# Reading a minibinder interface on an AAA domain-containing protein

How can one small protein complement a surface that mixes acids, bases and aromatic rings? That is the chemical problem posed by this site on an AAA domain-containing protein from Actinomycetes, approached here with a 69-residue minibinder. All structures and binding outcomes are computed predictions, not measurements.

Target sequence: MQLLLVIGPPAVGKMTVGRAIAARSDFRLFHNHHTIEPLVEVFGYGTPPFAVLNAEFRRRVIEEAVAHDVDLVFSFVWDLQSEDDARYVEELVAPVERGGGRLAVLELAADLDTRLVRNRGESRLASKPTKRDLAWSEANVRENEAFVLNSDPSGTVPTVADRFLARHPHLRLDTSGMEPDEVARVALDWLGARPAGADEPIGGDGSGARAADAVSRGR

Starting binder: MKRKFLTEEEIEELAEEIREGKLSLGELRRKLREILGRPEFVQNQAGKVLEKVPELFDLEEINEIVDQM

The two are predicted to dock like this:
């Protein structure tokens, strides 16, 4: 099995790209809402039972996906300078690593103007915006510029996350001129070029063809 | 040492600031990360704060917002 982490700033298209990946592959979309919603209904936000059970449920979903060879896409807004975020990610993926699964990181980037446009279309808040709702949503996108939510494309600005990102396959895409389906195709092509435990590695752009057995050490 | 929970007073104060338009969601995220640190604690407590503003957010909207915290 493989876990694909989709990271990047708010309104960059993580959920839309994740859905497009799932629609074109055997990846299943798994995100925070899948564990939060049933537990919030029973216990409510801000309660000790919710805090304990939500963490355990998320871990158990990932453990069962590893045990039963289910590929997952999980999205996360990662503050790359946060030690707390780095520890959270390490704990989230630990079941995958222990179970012999594979991990890859798809990092999405887009300029602020592109993200502001996408913000109007990406959430339920954008579907029926009042001026106040739009201003709050846009302020959220702008204020998250205070965090380091994308890696430096030159590779010269160090982050706390560098230790994790260096240990795993990592693709950074500037999506400012790309549609979600195009991003999904590029990502799936990239994953097919990886040496994997599967018999058919993911091939090149726009092709189902695979050459990994001919290129690699005889997987 | 960072905490797992906000006090009820902190929750009500943050909710009031949001209700009055004095606190954006990005500012809420930053404040909660400073107090709580861990993303899972931030998400849980942000959800609690937003539940206090039902005139602005329903549960589906809260869940979408929390997912980005």
């Amino acid at each position: 099995m493989q876990l694909l982490l989709v990271i990047g700033p708010p309104a960059v298209g993580k959920m839309t790209v994740g859905r497009a990946i799932a629609a074109r592959s055997d990846f299943r979309l798994f995100h925070n809402h899948h564990t939060i919603e049933p537990l919030v209904e029973v216990f409510g936000y801000g309660t000790p039972p919710f805090a304990v059970l939500n963490a355990e449920f998320r871990r158990r979903v990932i453990e069962e996906a590893v045990a039963h060879d289910v590929d997952l896409v999980f999205s996360f807004v990662w503050d790359l300078q946060s030690e707390d975020d780095a520890r959270y990610v390490e704990e989230l993926v630990a079941p995958v690593e222990r179970g012999g699964g594979r991990l890859a990181v798809l990092e999405l980037a887009a300029d602020l103007d592109t993200r502001l446009v996408r913000n109007r279309g990406e959430s339920r808040l954008a579907s029926k915006p009042t001026k106040r709702d739009l201003a709050w949503s846009e302020a959220n996108v702008r204020e998250n510029e205070a965090f380091v939510l994308n890696s430096d494309p030159s590779g010269t600005v160090p982050t706390v996350a560098d230790r994790f990102l260096a240990r795993h396959p990592h693709l950074r895409l500037d999506t400012s001129g790309m549609e979600p389906d195009e991003v999904a195709r590029v990502a799936l092509d990239w994953l097919g070029a990886r040496p994997a435990g599967a018999d058919e590695p993911i091939g090149g752009d726009g092709s189902g063809a695979r050459a990994a057995d001919a290129v690699s050490r005889g997987r | 040492m960072k905490r797992k929970f906000l006090t009820e007073e902190e929750i009500e104060e943050l909710a009031e600031e949001i209700r009055e338009g004095k606190l954006s969601l990005g500012e809420l995220r930053r404040k909660l990360r400073e107090i709580l640190g861990r993303p899972e604690f931030v998400q849980n407590q942000a959800g609690k704060v937003l539940e206090k503003v039902p005139e602005l957010f329903d549960l589906e909207e809260i869940n979408e917002i929390v997912d980005q915290m």

Each variant makes one or more swaps in the binder and is compared with the baseline, the best design up to that point.

## The target's N144 and N32 regions

Problem: Binder R29, in helix 2, hydrogen-bonds to the target's N144. What is the predicted verdict on R29P?

Solution: Unfavourable, with weaker binding expected. P29 finds no lasting partner. Proline cannot donate the hydrogen bond and probably strains the helix too.

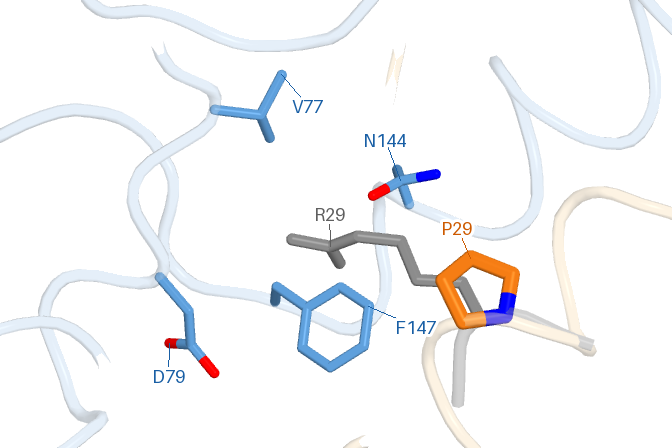
R29P near the target's V77, D79, N144 and F147, with the old side chain gray, the new one orange and target residues blue. Here and below, any dashes link polar atoms that lie close in one sampled model; the text counts only contacts that most of the models share.

Problem: Binder V66, in helix 4, rests against the target's Y45. Report the expected binding outcome of V66M.

Solution: Likely improved, so this becomes the baseline. M66 keeps the Y45 contact, reaches the target's I36 and hydrogen-bonds through its backbone to N32. A longer, flexible side chain seems to fill this hydrophobic spot better.

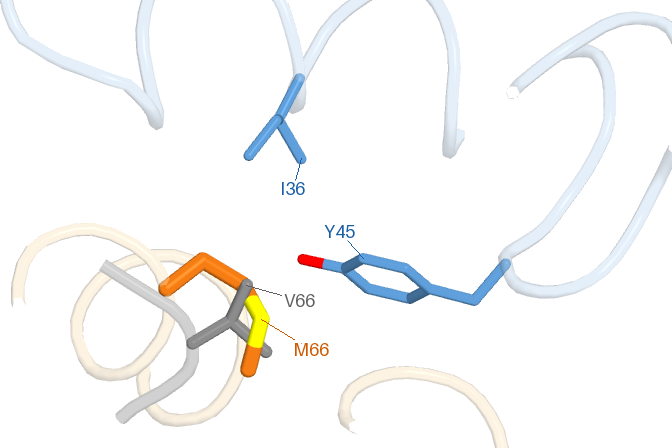
V66M beside the target's I36 and Y45.

Problem: Binder K4, in a loop, has no persistent partner, while Q43, in helix 3, grazes the target's N32, Y45 and R58. Is predicted binding tighter or looser after K4E/Q43R?

Solution: Tighter, and both swaps join the baseline. E4 only brushes the target's A51. R43 lies against N32 and hydrogen-bonds to Y88, which may outweigh the nearby positive charge of R58. This variant alone cannot apportion the credit.

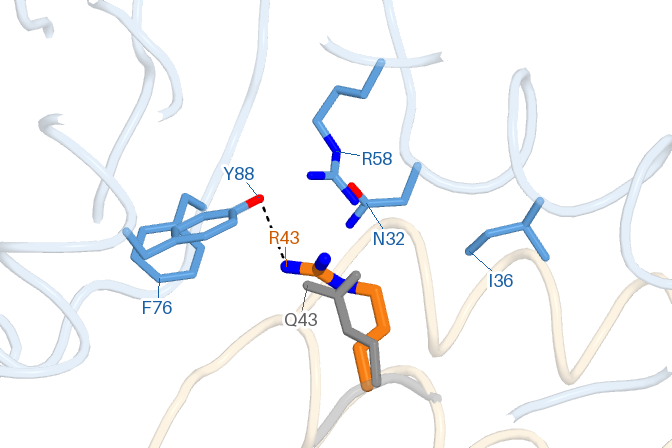
Q43R among the target's N32, I36, R58, F76 and Y88.

Problem: Binder D67, in helix 4, contacts the target's M15, H31 and H33, hydrogen-bonding to H33 and to the backbone of N32 and H33. How does D67L stack up on predicted binding?

Solution: Behind the baseline. L67 retains only its H33 contact, including a hydrogen bond from its own backbone. Leucine has no carboxylate to accept hydrogen bonds, which probably explains the loss.

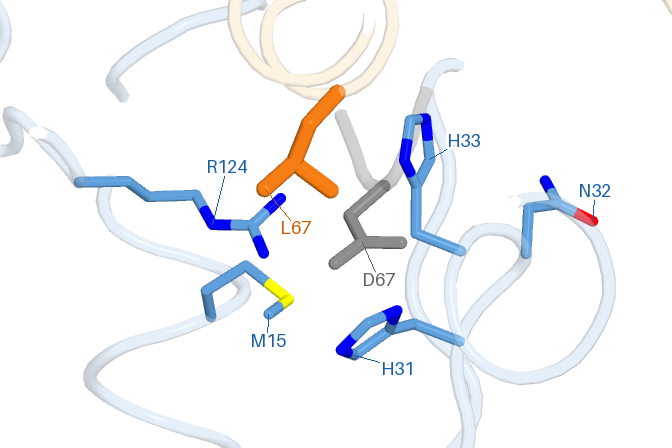
D67L with the target's M15, H31, N32, H33 and R124.

## The target's Y45 loop, W136 and the N32 region

Problem: Binder F5, in a loop, lies across the target's G46, T47, P48 and A51. Binder L25, in helix 2, meets W136 and N140. Is F5Y/L25F predicted to strengthen binding?

Solution: No, predicted binding gets much weaker. Y5 holds only P48, while F25 keeps both partners. The added hydroxyl or the bulkier residue at 25 could disturb the fit, but their effects cannot be separated.

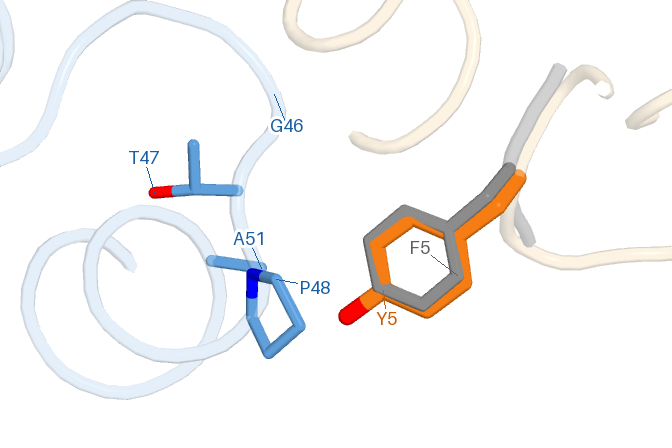
F5Y beside the target's G46, T47, P48 and A51.

Problem: Binder L25 touches the target's W136 and N140, and binder K48, in helix 3, leans on Y45 and G46. Would L25V/K48E be expected to lose grip?

Solution: Yes, its predicted grip loosens greatly. The binder has no reliable modelled placement, so new contacts cannot be read. Either the shorter side chain at 25 or the charge reversal at 48 could be responsible.

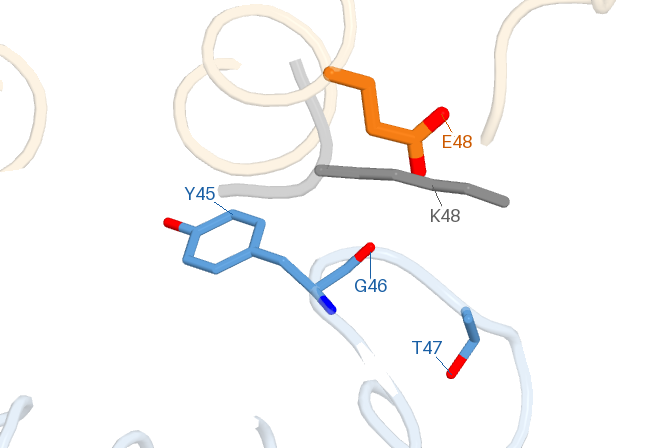
K48E with the target's Y45, G46 and T47.

Problem: Binder M66 nestles against the target's I36 and makes a backbone hydrogen bond to N32. What is the predicted verdict on M66I?

Solution: Strongly unfavourable, with far weaker binding expected. I66 only skims I36, and the N32 bond disappears. Isoleucine, like valine, branches close to the backbone, so methionine's reach and shape seem to matter more than hydrophobicity alone.

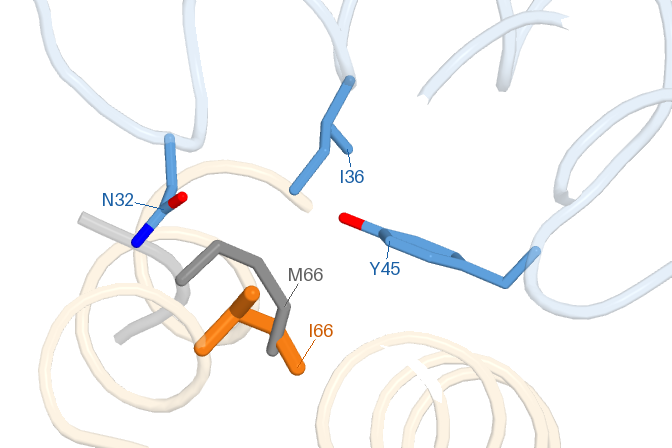
M66I near the target's N32, I36 and Y45.

Problem: Binder D67 hydrogen-bonds to the target's N32 and H33, while its neighbour Q68 lightly touches M15 and V77. Report the expected binding outcome of D67L/Q68Y.

Solution: Likely impaired. L67 again keeps only H33. Y68 hydrogen-bonds to the target's R124 and, through its backbone, to N140, but these gains apparently fail to make up for the missing aspartate.

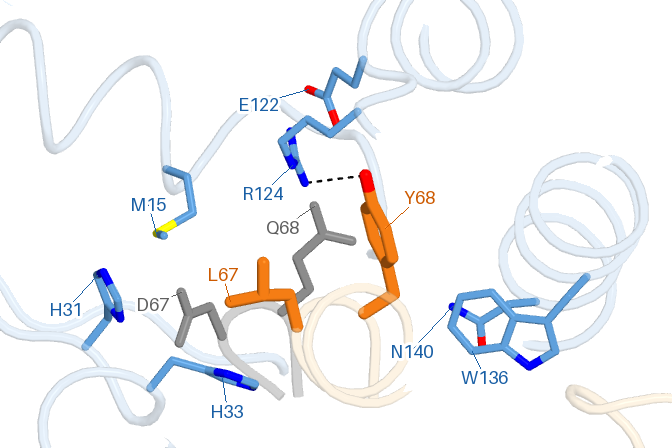
D67L/Q68Y with the target's M15, H31, H33, E122, R124, W136 and N140.

Problem: Binder R43 contacts the target's N32 and hydrogen-bonds to Y88, close to positively charged R58. Is predicted binding tighter or looser after R43Q?

Solution: Looser. Q43 makes only glancing contact with the target's N32, Y45, R58 and Y88. Because binder E4 stays in place, this reversal isolates a benefit of arginine, plausibly its reach to Y88.

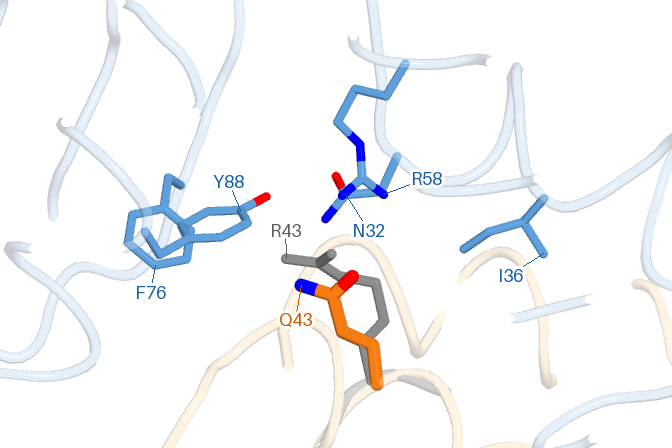
R43Q among the target's N32, I36, R58, F76 and Y88.

## The target's N140 helix and its charged patches

Problem: Binder L25 sits against the target's W136 and N140, and the backbone of binder G26 hydrogen-bonds to N140. How does L25Q/G26S stack up on predicted binding?

Solution: Behind the baseline. Q25 keeps both partners, while S26 hydrogen-bonds to the target's E143 instead of N140. Binder R30 loses its salt bridge to E143 and its contact with F147. Helix 2 may sit less well, though neither swap is isolated.

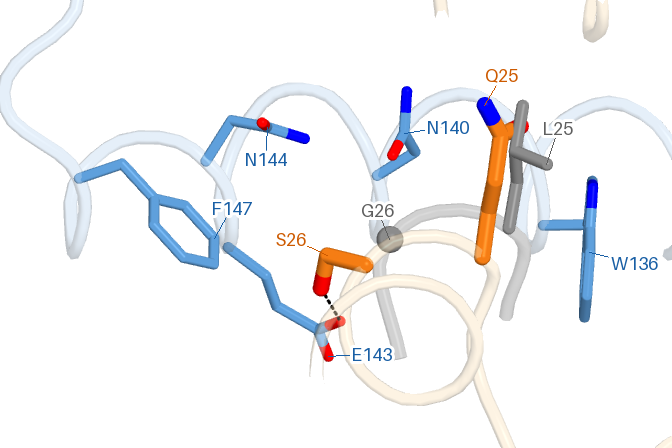
L25Q/G26S beside the target's W136, N140, E143, N144 and F147.

Problem: Binder R38, in a loop, forms a salt bridge with the target's E91 but lies near like-charged R87. Binder D67 bonds to N32 and H33. Is R38D/D67L predicted to strengthen binding?

Solution: No, predicted binding stays roughly level, and the baseline stands. D38 just brushes the target's D84, and L67 keeps only H33. Since D67L alone is unfavourable, R38D seems to compensate, perhaps by removing repulsion from R87.

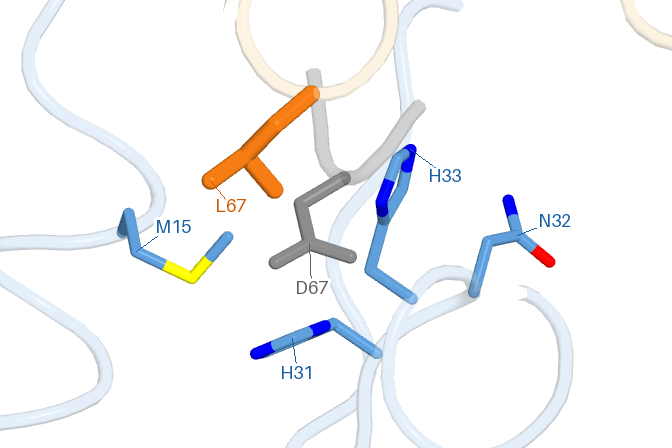
D67L with the target's M15, H31, N32 and H33.

Problem: Binder L25 meets the target's W136 and N140. Binder E61, in helix 4, touches L125 and forms a salt bridge with K128. Would L25I/E61D be expected to lose grip?

Solution: No, its predicted grip is about the same, and neither swap is kept. I25 only grazes the target's L125 and N140, while D61 forms salt bridges with both R124 and K128. A loss and a gain may cancel, or both swaps may be harmless.

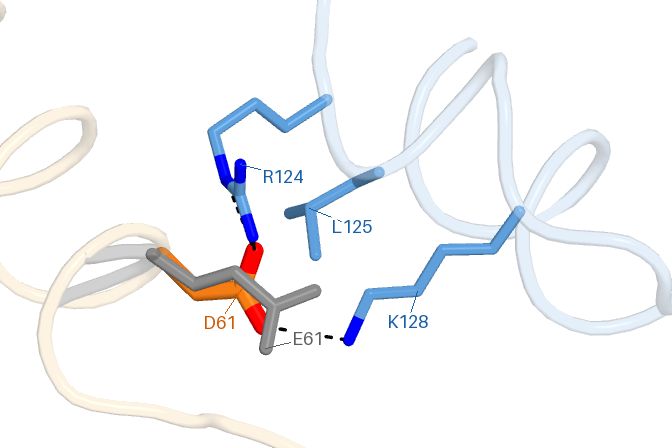
E61D beside the target's R124, L125 and K128.

## The target's Y88 region and the partners of helix 4

Problem: Binder P39, at the start of helix 3, tucks against the target's F76, D84, D85 and Y88. What is the predicted verdict on P39D?

Solution: Strongly unfavourable, with much weaker binding expected. D39 retains only faint contact with D85. The swap removes a compact ring from between aromatic residues and puts an acid beside two others, and both changes probably hurt.

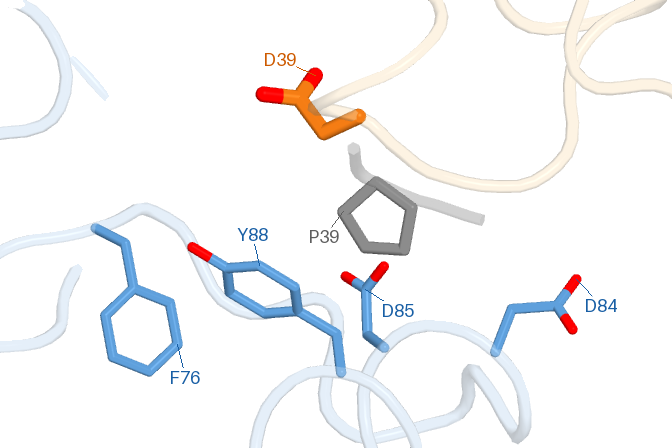
P39D among the target's F76, D84, D85 and Y88.

Problem: Binder L59, in helix 4, lightly touches the target's E37 and Y45. Report the expected binding outcome of L59Y.

Solution: Likely impaired. Y59 merely skims the target's E37, V40 and Y45, and binder E60 loses its contact with R124. These small changes do not clearly explain the result.

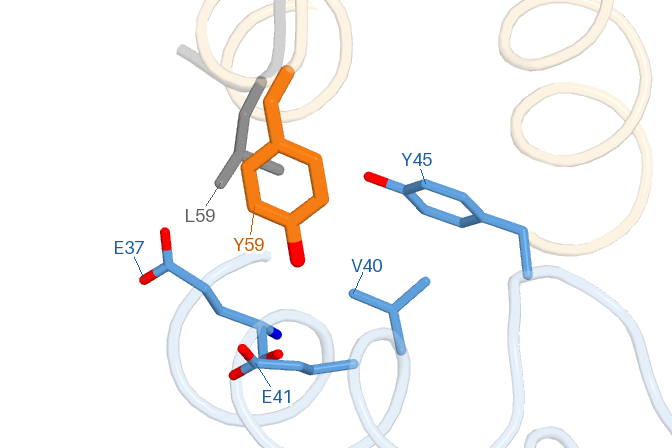
L59Y near the target's E37, V40, E41 and Y45.

Problem: Binder R38 pairs with the target's E91 while sitting close to R87. Is predicted binding tighter or looser after R38Y?

Solution: Tighter, making this the baseline. Y38 lies against the target's R87 and Y88 and hydrogen-bonds to E91. Tyrosine appears to keep a polar link while replacing repulsion with ring contact, consistent with the compensation inferred for R38D.

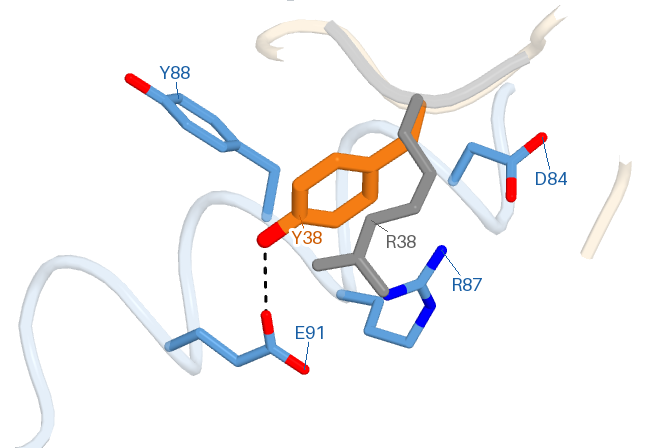
R38Y among the target's D84, R87, Y88 and E91.

Problem: Binder Q45, in helix 3, hydrogen-bonds to the backbone of the target's G46. Binder E61 touches L125 and pairs with K128. How does Q45H/E61L stack up on predicted binding?

Solution: Behind the baseline. H45 has no stable partner, and L61 only brushes the target's D133. Losing the hydrogen bond, the salt bridge or both could account for the decline.

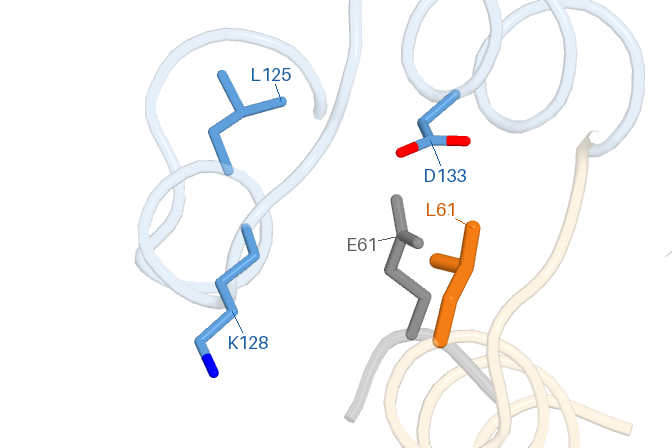
E61L near the target's L125, K128 and D133.

## What this target wants from a binder

The best design carries K4E/R38Y/Q43R/V66M. Its modelled interface is confident, and its predicted binding is far better than that of the starting design.

Final binder: MKREFLTEEEIEELAEEIREGKLSLGELRRKLREILGYPEFVRNQAGKVLEKVPELFDLEEINEIMDQM

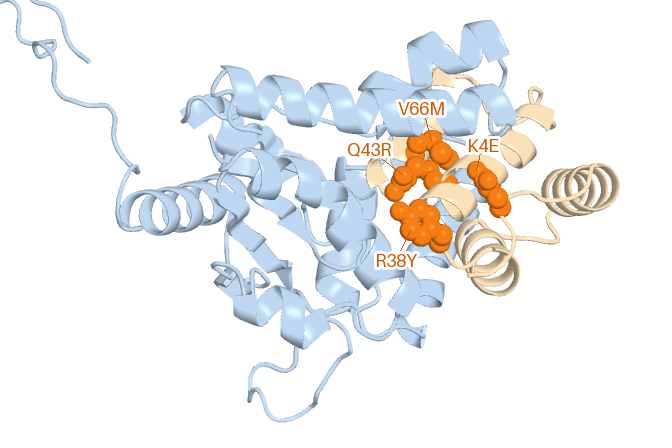
The whole final complex, with the target pale blue, the binder pale orange and side chains that differ from the start as orange spheres.

Around the target's Y88, the predictions favour tyrosine at binder position 38, compact proline at 39 and long, hydrogen-bonding arginine at 43. Near the target's I36, N32 and H33, they favour flexible methionine at 66 and aspartate at 67. Binder R29 is worth keeping for its bond to the target's N144.

Paired swaps give more tentative support to binder F5, L25, G26, Q45 and K48, and to an acid at 61 facing the target's K128. Binder E4 has no demonstrated benefit of its own.

The predictions argue against proline at binder position 29, aspartate at 39, tyrosine at 59, and valine or isoleucine at 66. They also discourage trading the hydrogen bonds of binder D67 for hydrophobic bulk.